Designing a minibinder against EXO84 from Smittium culicis

The target was EXO84 from Smittium culicis, or possibly one domain of it, a component of the exocyst complex that tethers secretory vesicles to the plasma membrane. Its binding site was a largely hydrophobic surface of strands, loops and a short stretch of helix.

Target sequence: MTVQNQQNMYTSQMNRLWSTIEGSQRLLPFSPNRHIIGTAKKIEELSPLNFQFRQFIQAVILNDSLLIVAIRKRGNYSNSVLVADRCMRINEITIVQLEEAPQLGELIKIINKAESYLLRFSNKSSKAEFLSLFEKAISSSGGLSSPAFQGSCL

Starting binder, 75 residues: SMSALEVFKKMYDKAEKDGPKMPLSPLKTKIALAIIHNTDEKITKKYVKKILKAKDFDEMMKVLEELIEELKKEQ

The two are predicted to dock like this:
């Protein structure tokens, strides 16, 4: 496997992402080594204003970025559309695990540039899958500072 | 953006006014999520447990008052 062949695979993967997720190319332009680690699905984002359900999302974890993808209904069709909502750099994210209050659900707090985001996962397995993908992304960043995981609270 | 102290003072005032007419469980959940969002790990761990254990409105309001007092000490 040559460097050229790997770059071709990454470019093909990113082309599929750009064609599938509306607005994603503007937030995740071409970069030579950019590639997808994995996608975590069935996530609820909670509103920072009233702390209630805001929207359903997917999290696309790349080697250098976390792309938050909103799942939206378009027109009167039954099909959903994937829309790029926010993009954050992996090395600028702190993840706070929240493990002690099952009546609140499976929560992760994400901190990026002084903004907090609350994500609620459908179950422990889905939360663990997201954390595993995020850890792989940190490893791909060449072992820069790993402040991404703090002690759990609750 | 409001400070954590400002957030919880407003929540206290609103809960005192409107809270007796509301079901307790959703109100406790809203306060617990606000604690998670706006406070550090130590305060979150302590006060989320206390809020969720509150058995009635008066106990919940006492816990919220204790939280506010602790946040004042940290300023």
């Amino acid at each position: 496997m040559t460097v050229q062949n790997q770059q071709n695979m990454y470019t093909s993967q990113m082309n599929r992402l750009w064609s599938t997720i509306e607005g994603s190319q503007r937030l995740l332009p071409f970069s030579p080594n950019r590639h997808i680690i994995g996608t975590a699905k069935k996530i609820e984002e909670l509103s920072p204003l009233n702390f209630q359900f805001r929207q359903f999302i997917q999290a696309v974890i790349l080697n250098d970025s976390l792309l938050i993808v909103a799942i939206r209904k378009r027109g009167n069709y039954s099909n959903s559309v994937l829309v790029a909502d926010r993009c954050m750099r992996i090395n600028e994210i702190t993840i706070v695990q929240l493990e002690e209050a099952p009546q609140l659900g499976e929560l992760i707090k994400i901190i990026n540039k002084a903004e907090s985001y609350l994500l609620r996962f459908s179950n422990k397995s889905s939360k663990a899958e997201f954390l595993s993908l995020f850890e792989k992304a940190i490893s791909s960043s060449g072992g820069l500072s790993s402040p991404a995981f703090q002690g759990s609270c609750l | 953006s409001m400070s954590a102290l400002e957030v919880f003072k407003k929540m206290y005032d609103k809960a005192e006014k409107d809270g007796p007419k509301m079901p307790l469980s959703p109100l406790k959940t809203k306060i617990a999520l606000a604690i998670i969002h706006n406070t550090d790990e130590k305060i979150t761990k302590k006060y989320v447990k206390k809020i969720l254990k509150a058995k009635d409105f008066d106990e919940m309001m006492k816990v919220l008052e204790e939280l506010i007092e602790e946040l004042k000490k940290e300023q």

At the outset, the binder's second helix laid A32, L33, A34, I36 and H37 against a patch that included target L46, P48, F51, L98, L104 and L118, while its third helix reached the target's C-terminal tail. All structures and binding outcomes described here came from computational prediction, not experiment. Each new design was made from the working design, the best so far, and compared with it. Mutations are always in the binder.

The first design changed T to I at position 44, in the third helix, and the modelled interface improved. Threonine had only grazed target L154, whereas isoleucine lightly touched target L98 and K109. A nonpolar side chain may be more comfortable beside that leucine, though such faint contacts explain little. This became the working design.

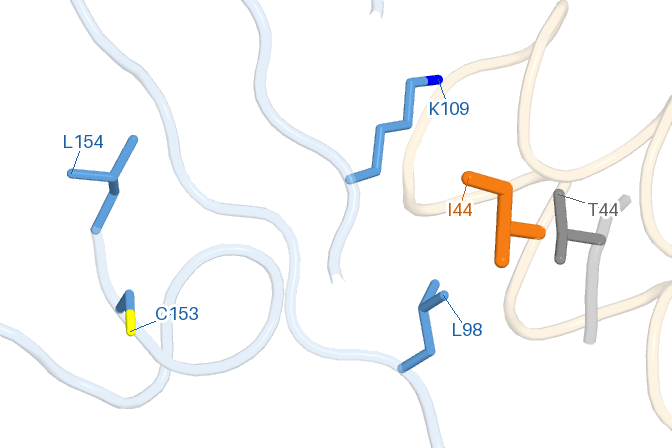
T to I at position 44, with the old side chain in gray, the new one in orange, and target L98, K109 and L154 in blue. Dashes in these pictures mark polar contacts in a single prediction; the text follows the consensus of the predictions, so the two can differ.

With I to L at position 44, computed binding went down. Leucine packed against target L98 more definitely than isoleucine had, but no longer brushed K109. The two are equal in size and differ in branching, so shape may have mattered, but the contacts offered no clear reason. I44 stayed.

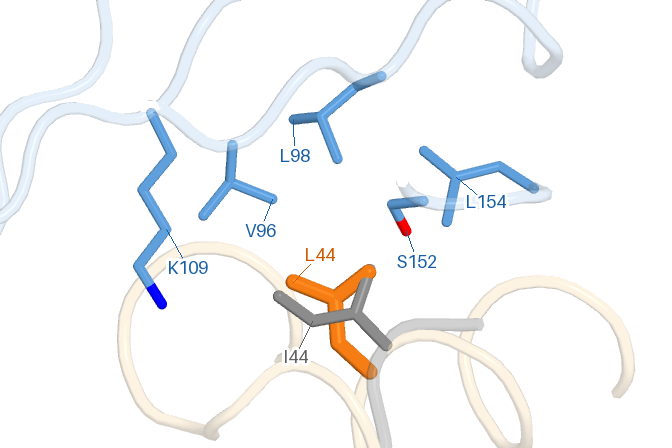
I to L at position 44, near target V96, L98 and K109.

Combining A to I at position 32 with I to A at position 44 had a strongly negative predicted effect. The binder could no longer be placed reliably on the target. A32, in the second helix, had rested against target L104, where isoleucine might not fit, while alanine at 44 would have less reach toward target L98. Either could have been responsible.

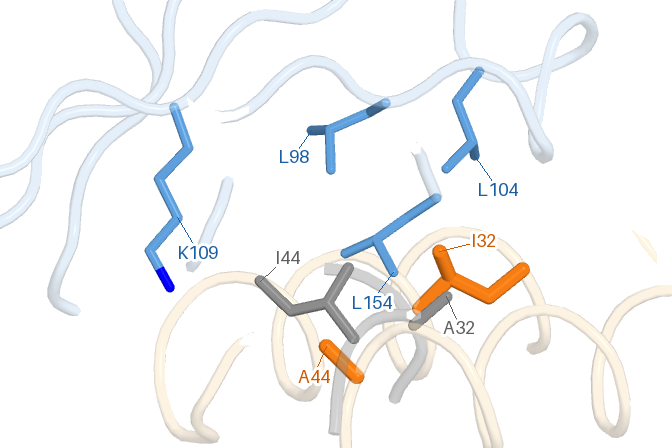
A to I at position 32 and I to A at position 44, with target L98, L104 and K109.

Changing V to I at position 48, in the third helix, underperformed in silico. Valine had just reached target L104, and isoleucine, despite its extra carbon, made no consistent contact with the target. So small a loss hardly accounted for the result. Valine was retained.

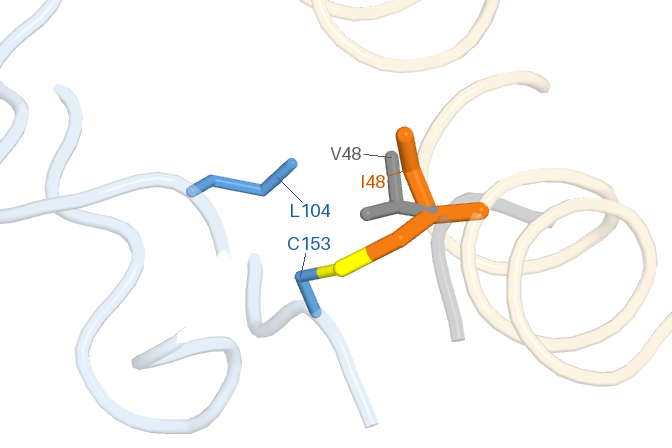
V to I at position 48, with target L104 and C153.

The next design paired H to F at position 37 with E to Q at position 41, and it scored above the working design. Histidine, in the second helix, had lain against target P48, F51, S116 and L118. Phenylalanine kept P48, F51 and L118 and added L46 and S47, while losing S116 and a backbone hydrogen bond to target K109. In the third helix, glutamine traded glutamate's contacts with target Q150 and G151 for a hydrogen bond to S152. Binder K30 also came to rest on target F51. A nonpolar ring plausibly suited this greasy patch better than histidine, but the two mutations were not separated. Both were carried forward.

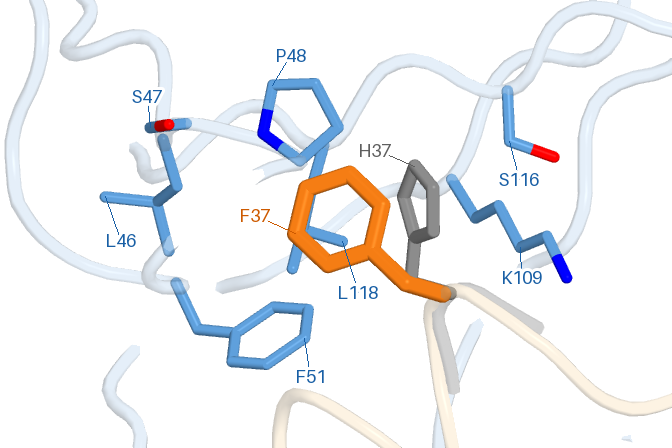
H to F at position 37, among target L46, S47, P48, F51 and L118.

When A to G at position 32 was combined with F to N at position 37, the modelled interface deteriorated sharply, leaving no dependable binding arrangement. Glycine removed the methyl group that had met target L104, and it tends to destabilize helices. Asparagine put a small polar group where a ring had covered hydrophobic surface. Both changes could have hurt, and neither was kept.

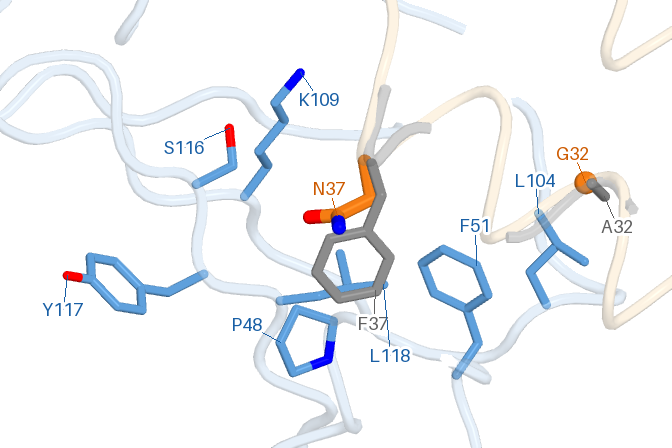
F to N at position 37 and A to G at position 32, with target P48, F51, L104 and L118.

A design carrying I to W at position 36, in the second helix, scored far below the working design. Isoleucine had packed on target L98 and L118, with its backbone hydrogen-bonded to K109. Tryptophan touched more residues, adding target Q97, L107 and I108, but that bond disappeared and the binder shifted. Despite some new contacts elsewhere, binder A32 left target L104, and binder L33 and F37 both left target L46. The large ring probably found room at its neighbours' expense.

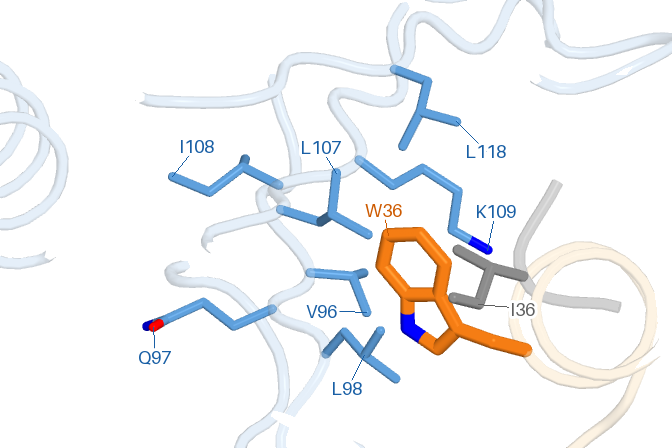
I to W at position 36, with target Q97, L98, L107, I108, K109 and L118.

Computed binding fell steeply with F to V at position 37 and K to R at position 49. No trustworthy complex emerged. Valine is hydrophobic but probably too short to span target L46, F51 and L118 as phenylalanine had. K49, in the third helix, had formed a salt bridge with target E99. Arginine preserves the charge, making valine the likelier cause, though this pairing could not establish that.

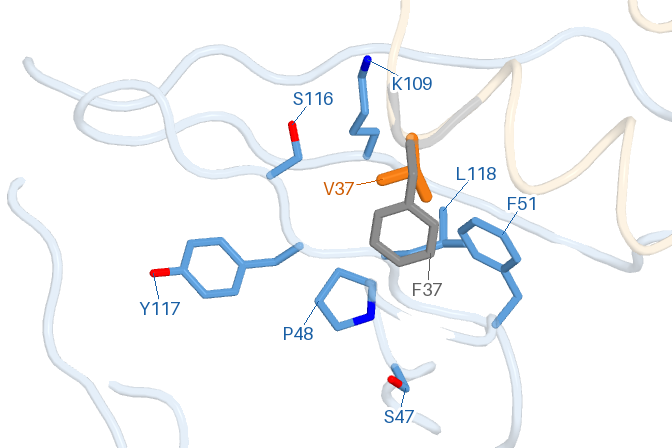
F to V at position 37, with target S47, P48, F51 and L118.

For T to F at position 29 together with I to Y at position 44, the predicted effect was negative. In the second helix, phenylalanine turned a glancing contact with target Q103 and L104 into real packing, and tyrosine at 44 settled on target V96 and L98. Binder K45 gained target E100, while binder L52 moved from target L104 to A101. The rings may have disturbed the third helix's seating, but their separate effects were unknown.

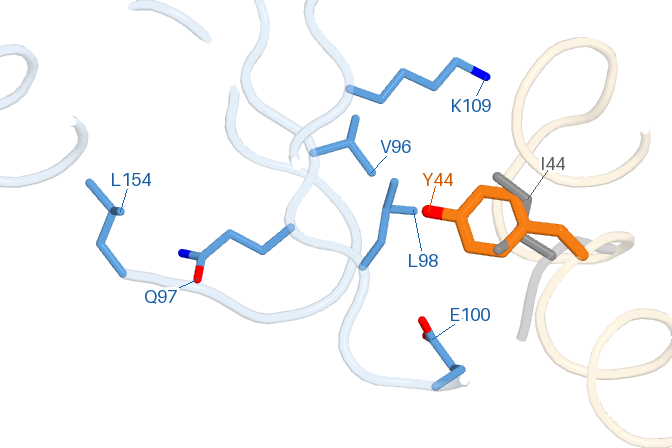
I to Y at position 44, with target V96, L98 and K109.

Mutating L to N at position 52, in the third helix, made the design underperform badly in silico. Leucine had packed on target Q103 and L104. Asparagine instead hydrogen-bonded to Q103 and the backbone of target E100. A few new contacts formed elsewhere, but binder K30, A32 and L33 lost target F51, L104 and L46, respectively. The hydrogen bonds apparently could not replace nonpolar cover over L104, so leucine stayed.

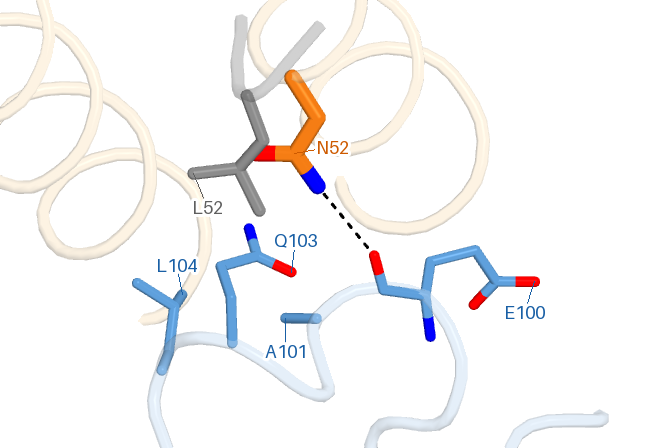
L to N at position 52, with target E100, A101, Q103 and L104.

With A to D at position 32 alone, the modelled interface deteriorated greatly. Aspartate still lay against target L104, but binder L52 lost that residue and binder K30 lost target F51. Pressing a charge against a leucine, without a compensating partner, probably carried a desolvation cost. All three replacements for A32 had now appeared in much poorer designs, although only this one was isolated.

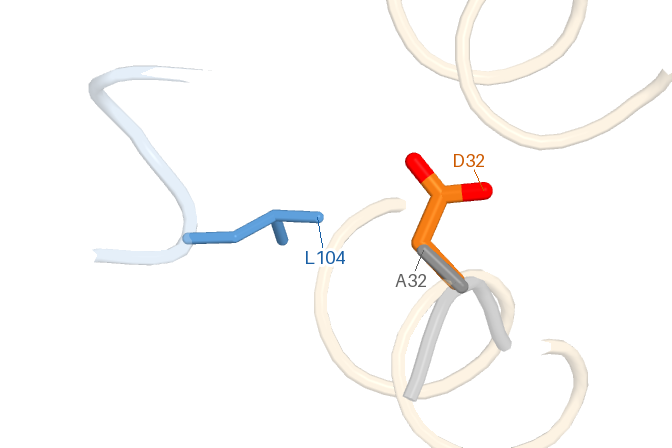
A to D at position 32, beside target L104.

After L to Y at position 33, in the second helix, computed binding went up. Leucine had packed on target L46, F51 and L104. Tyrosine kept L46 and L104, exchanged F51 for L107, and hydrogen-bonded to both target R120 and the backbone of L104. Binder V7, in the first helix, picked up target F51, and binder F37 gained target Y117. Tyrosine seemed to suit a spot that offered leucines for its ring and polar partners within reach. This became the working design.

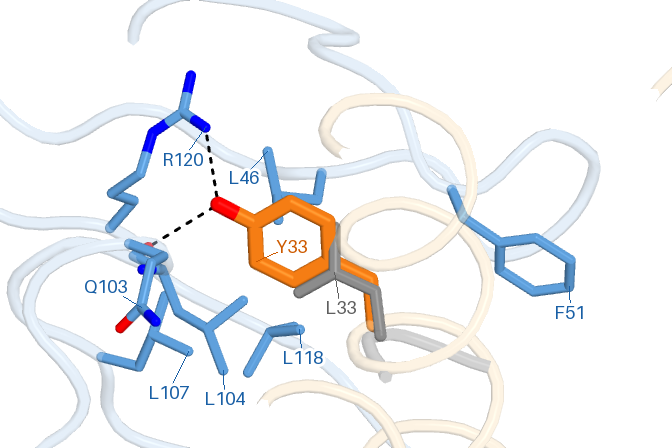
L to Y at position 33, with target L46, F51, L104, L107 and R120.

Making T to I at position 29 while reverting Y to L at position 33 produced a design that scored below the working design. Isoleucine packed more fully than threonine on target Q103 and L104, and binder Q41 settled against target Q150. Leucine regained target F51 but lacked tyrosine's two hydrogen bonds and its contacts with target L46 and L107, and binder V7 lost F51. Given the preceding result, removing tyrosine probably contributed, and the extra packing at 29 did not compensate.

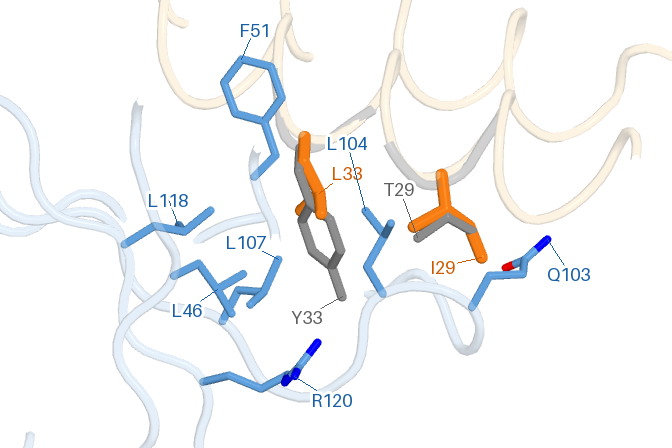
Y to L at position 33 and T to I at position 29, with target L46, Q103, L104, L107 and R120.

The predicted effect of I to Y at position 36 plus F to D at position 37 was severely negative. The binder found no credible position on the target. Tyrosine brought bulk to the spot beside target L98 and K109, while aspartate put a charge where phenylalanine had covered target L46, F51 and L118. Either might have been enough to disrupt the fit.

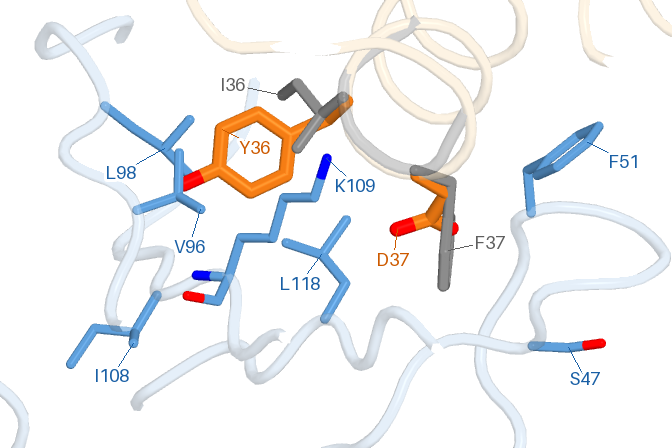
F to D at position 37 and I to Y at position 36, with the variant laid onto the earlier design's pose, near target F51, L98, K109 and L118.

I to W at position 36 was then tried with Y33 present, and it underperformed by a wide margin in silico. Tryptophan added target L107 and I108 to isoleucine's contacts, while the backbone hydrogen bond to target K109 passed from binder residue 36 to F37. Binder Y33 gained target F51, but binder V7, M11 and K30 all lost it. As before, bulk here seemed to unsettle packing elsewhere.

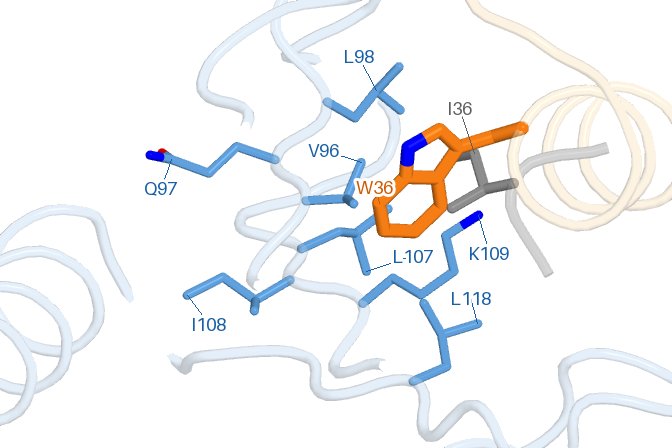
I to W at position 36, with target L98, L107, I108, K109 and L118.

With I to F at position 36 and Q to E at position 41, computed binding dropped a long way. Phenylalanine kept the backbone bond to target K109 and spread onto target V96, Q97, L107 and I108. Glutamate packed on target G151, where glutamine had only skimmed target V96, Q97 and Q150. Binder V7, M11 and K30 again lost target F51. That resemblance to tryptophan pointed toward the ring at 36, although glutamate could have contributed.

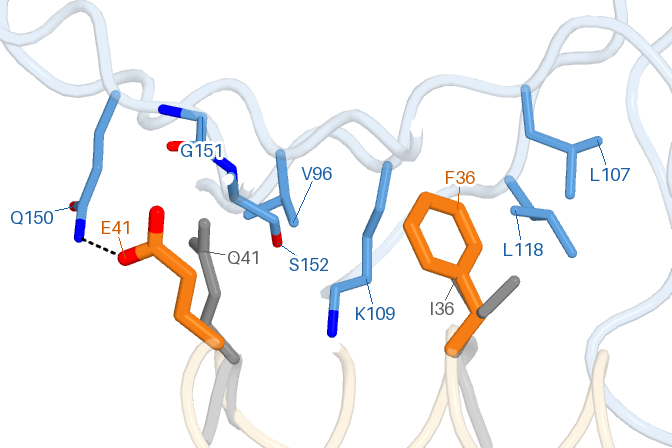
I to F at position 36 and Q to E at position 41, with target V96, L107, K109 and G151.

A design with I to V at position 44 and K to L at position 45 scored far below the working design. Valine gave up isoleucine's light contacts with target L98 and K109 and just reached target L154. Leucine also met L154, whereas lysine had had no regular target partner. The third helix may have been drawn toward the target's tail, but these modest changes did not explain so large a decline.

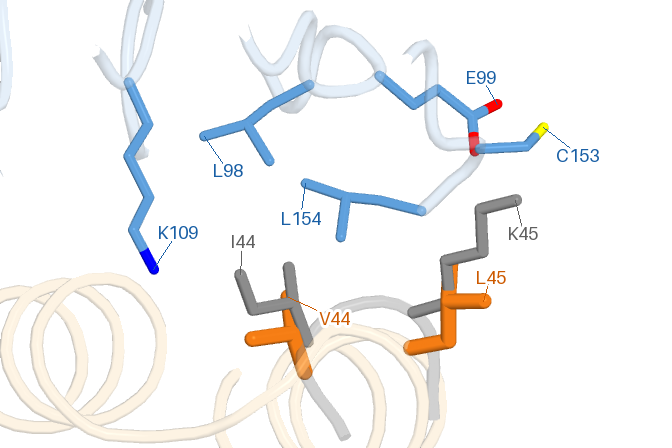
K to L at position 45 and I to V at position 44, with target L98, K109 and L154.

The best design overall was the one obtained with L to Y at position 33, which also carried H to F at position 37, E to Q at position 41 and T to I at position 44. It far outperformed the starting binder in silico, and its interface was predicted with confidence.

Final binder: SMSALEVFKKMYDKAEKDGPKMPLSPLKTKIAYAIIFNTDQKIIKKYVKKILKAKDFDEMMKVLEELIEELKKEQ

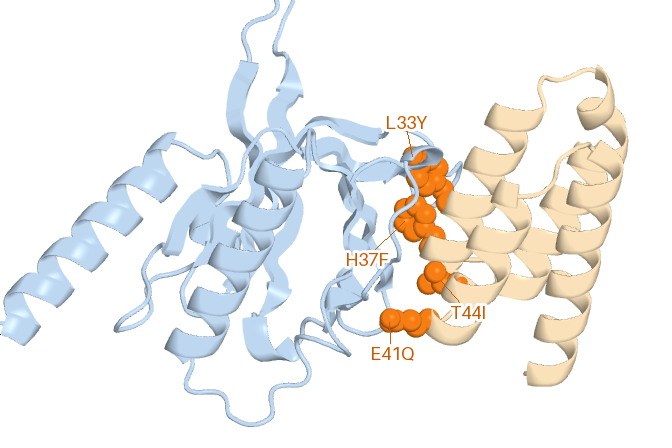
The final complex, with the target in pale blue, the binder in pale orange, and side chains that differ from the start as orange spheres.

The predictions favor a binder whose second helix carries the interface, with a particular shape at each position. They favor tyrosine at 33, packing among target L46, L104 and L107 and hydrogen-bonding to R120 and the L104 backbone. At 37 they favor phenylalanine across target L46, P48, F51 and L118, although it and its smaller or polar replacements were only tested alongside other mutations. Position 36 appears to need a compact hydrophobic residue such as isoleucine against target L98 and L118, and position 32 a small nonpolar alanine against target L104.

Around that core, the modelled interface is supported by binder V7, M11, K30 and A34 on target F51, binder L52 on target Q103 and L104, backbone bonds from binder I36 and T39 to target K109, and the salt bridge from binder K49 to target E99. Isoleucine at 44 and valine at 48 were preferred for reasons their sparse contacts left unclear. The predictions argue against aromatic bulk at 36, a negative charge at 32 and a polar side chain in place of L52. They also argue against adding contacts for their own sake, since several larger side chains touched more of the target in designs whose computed binding went down.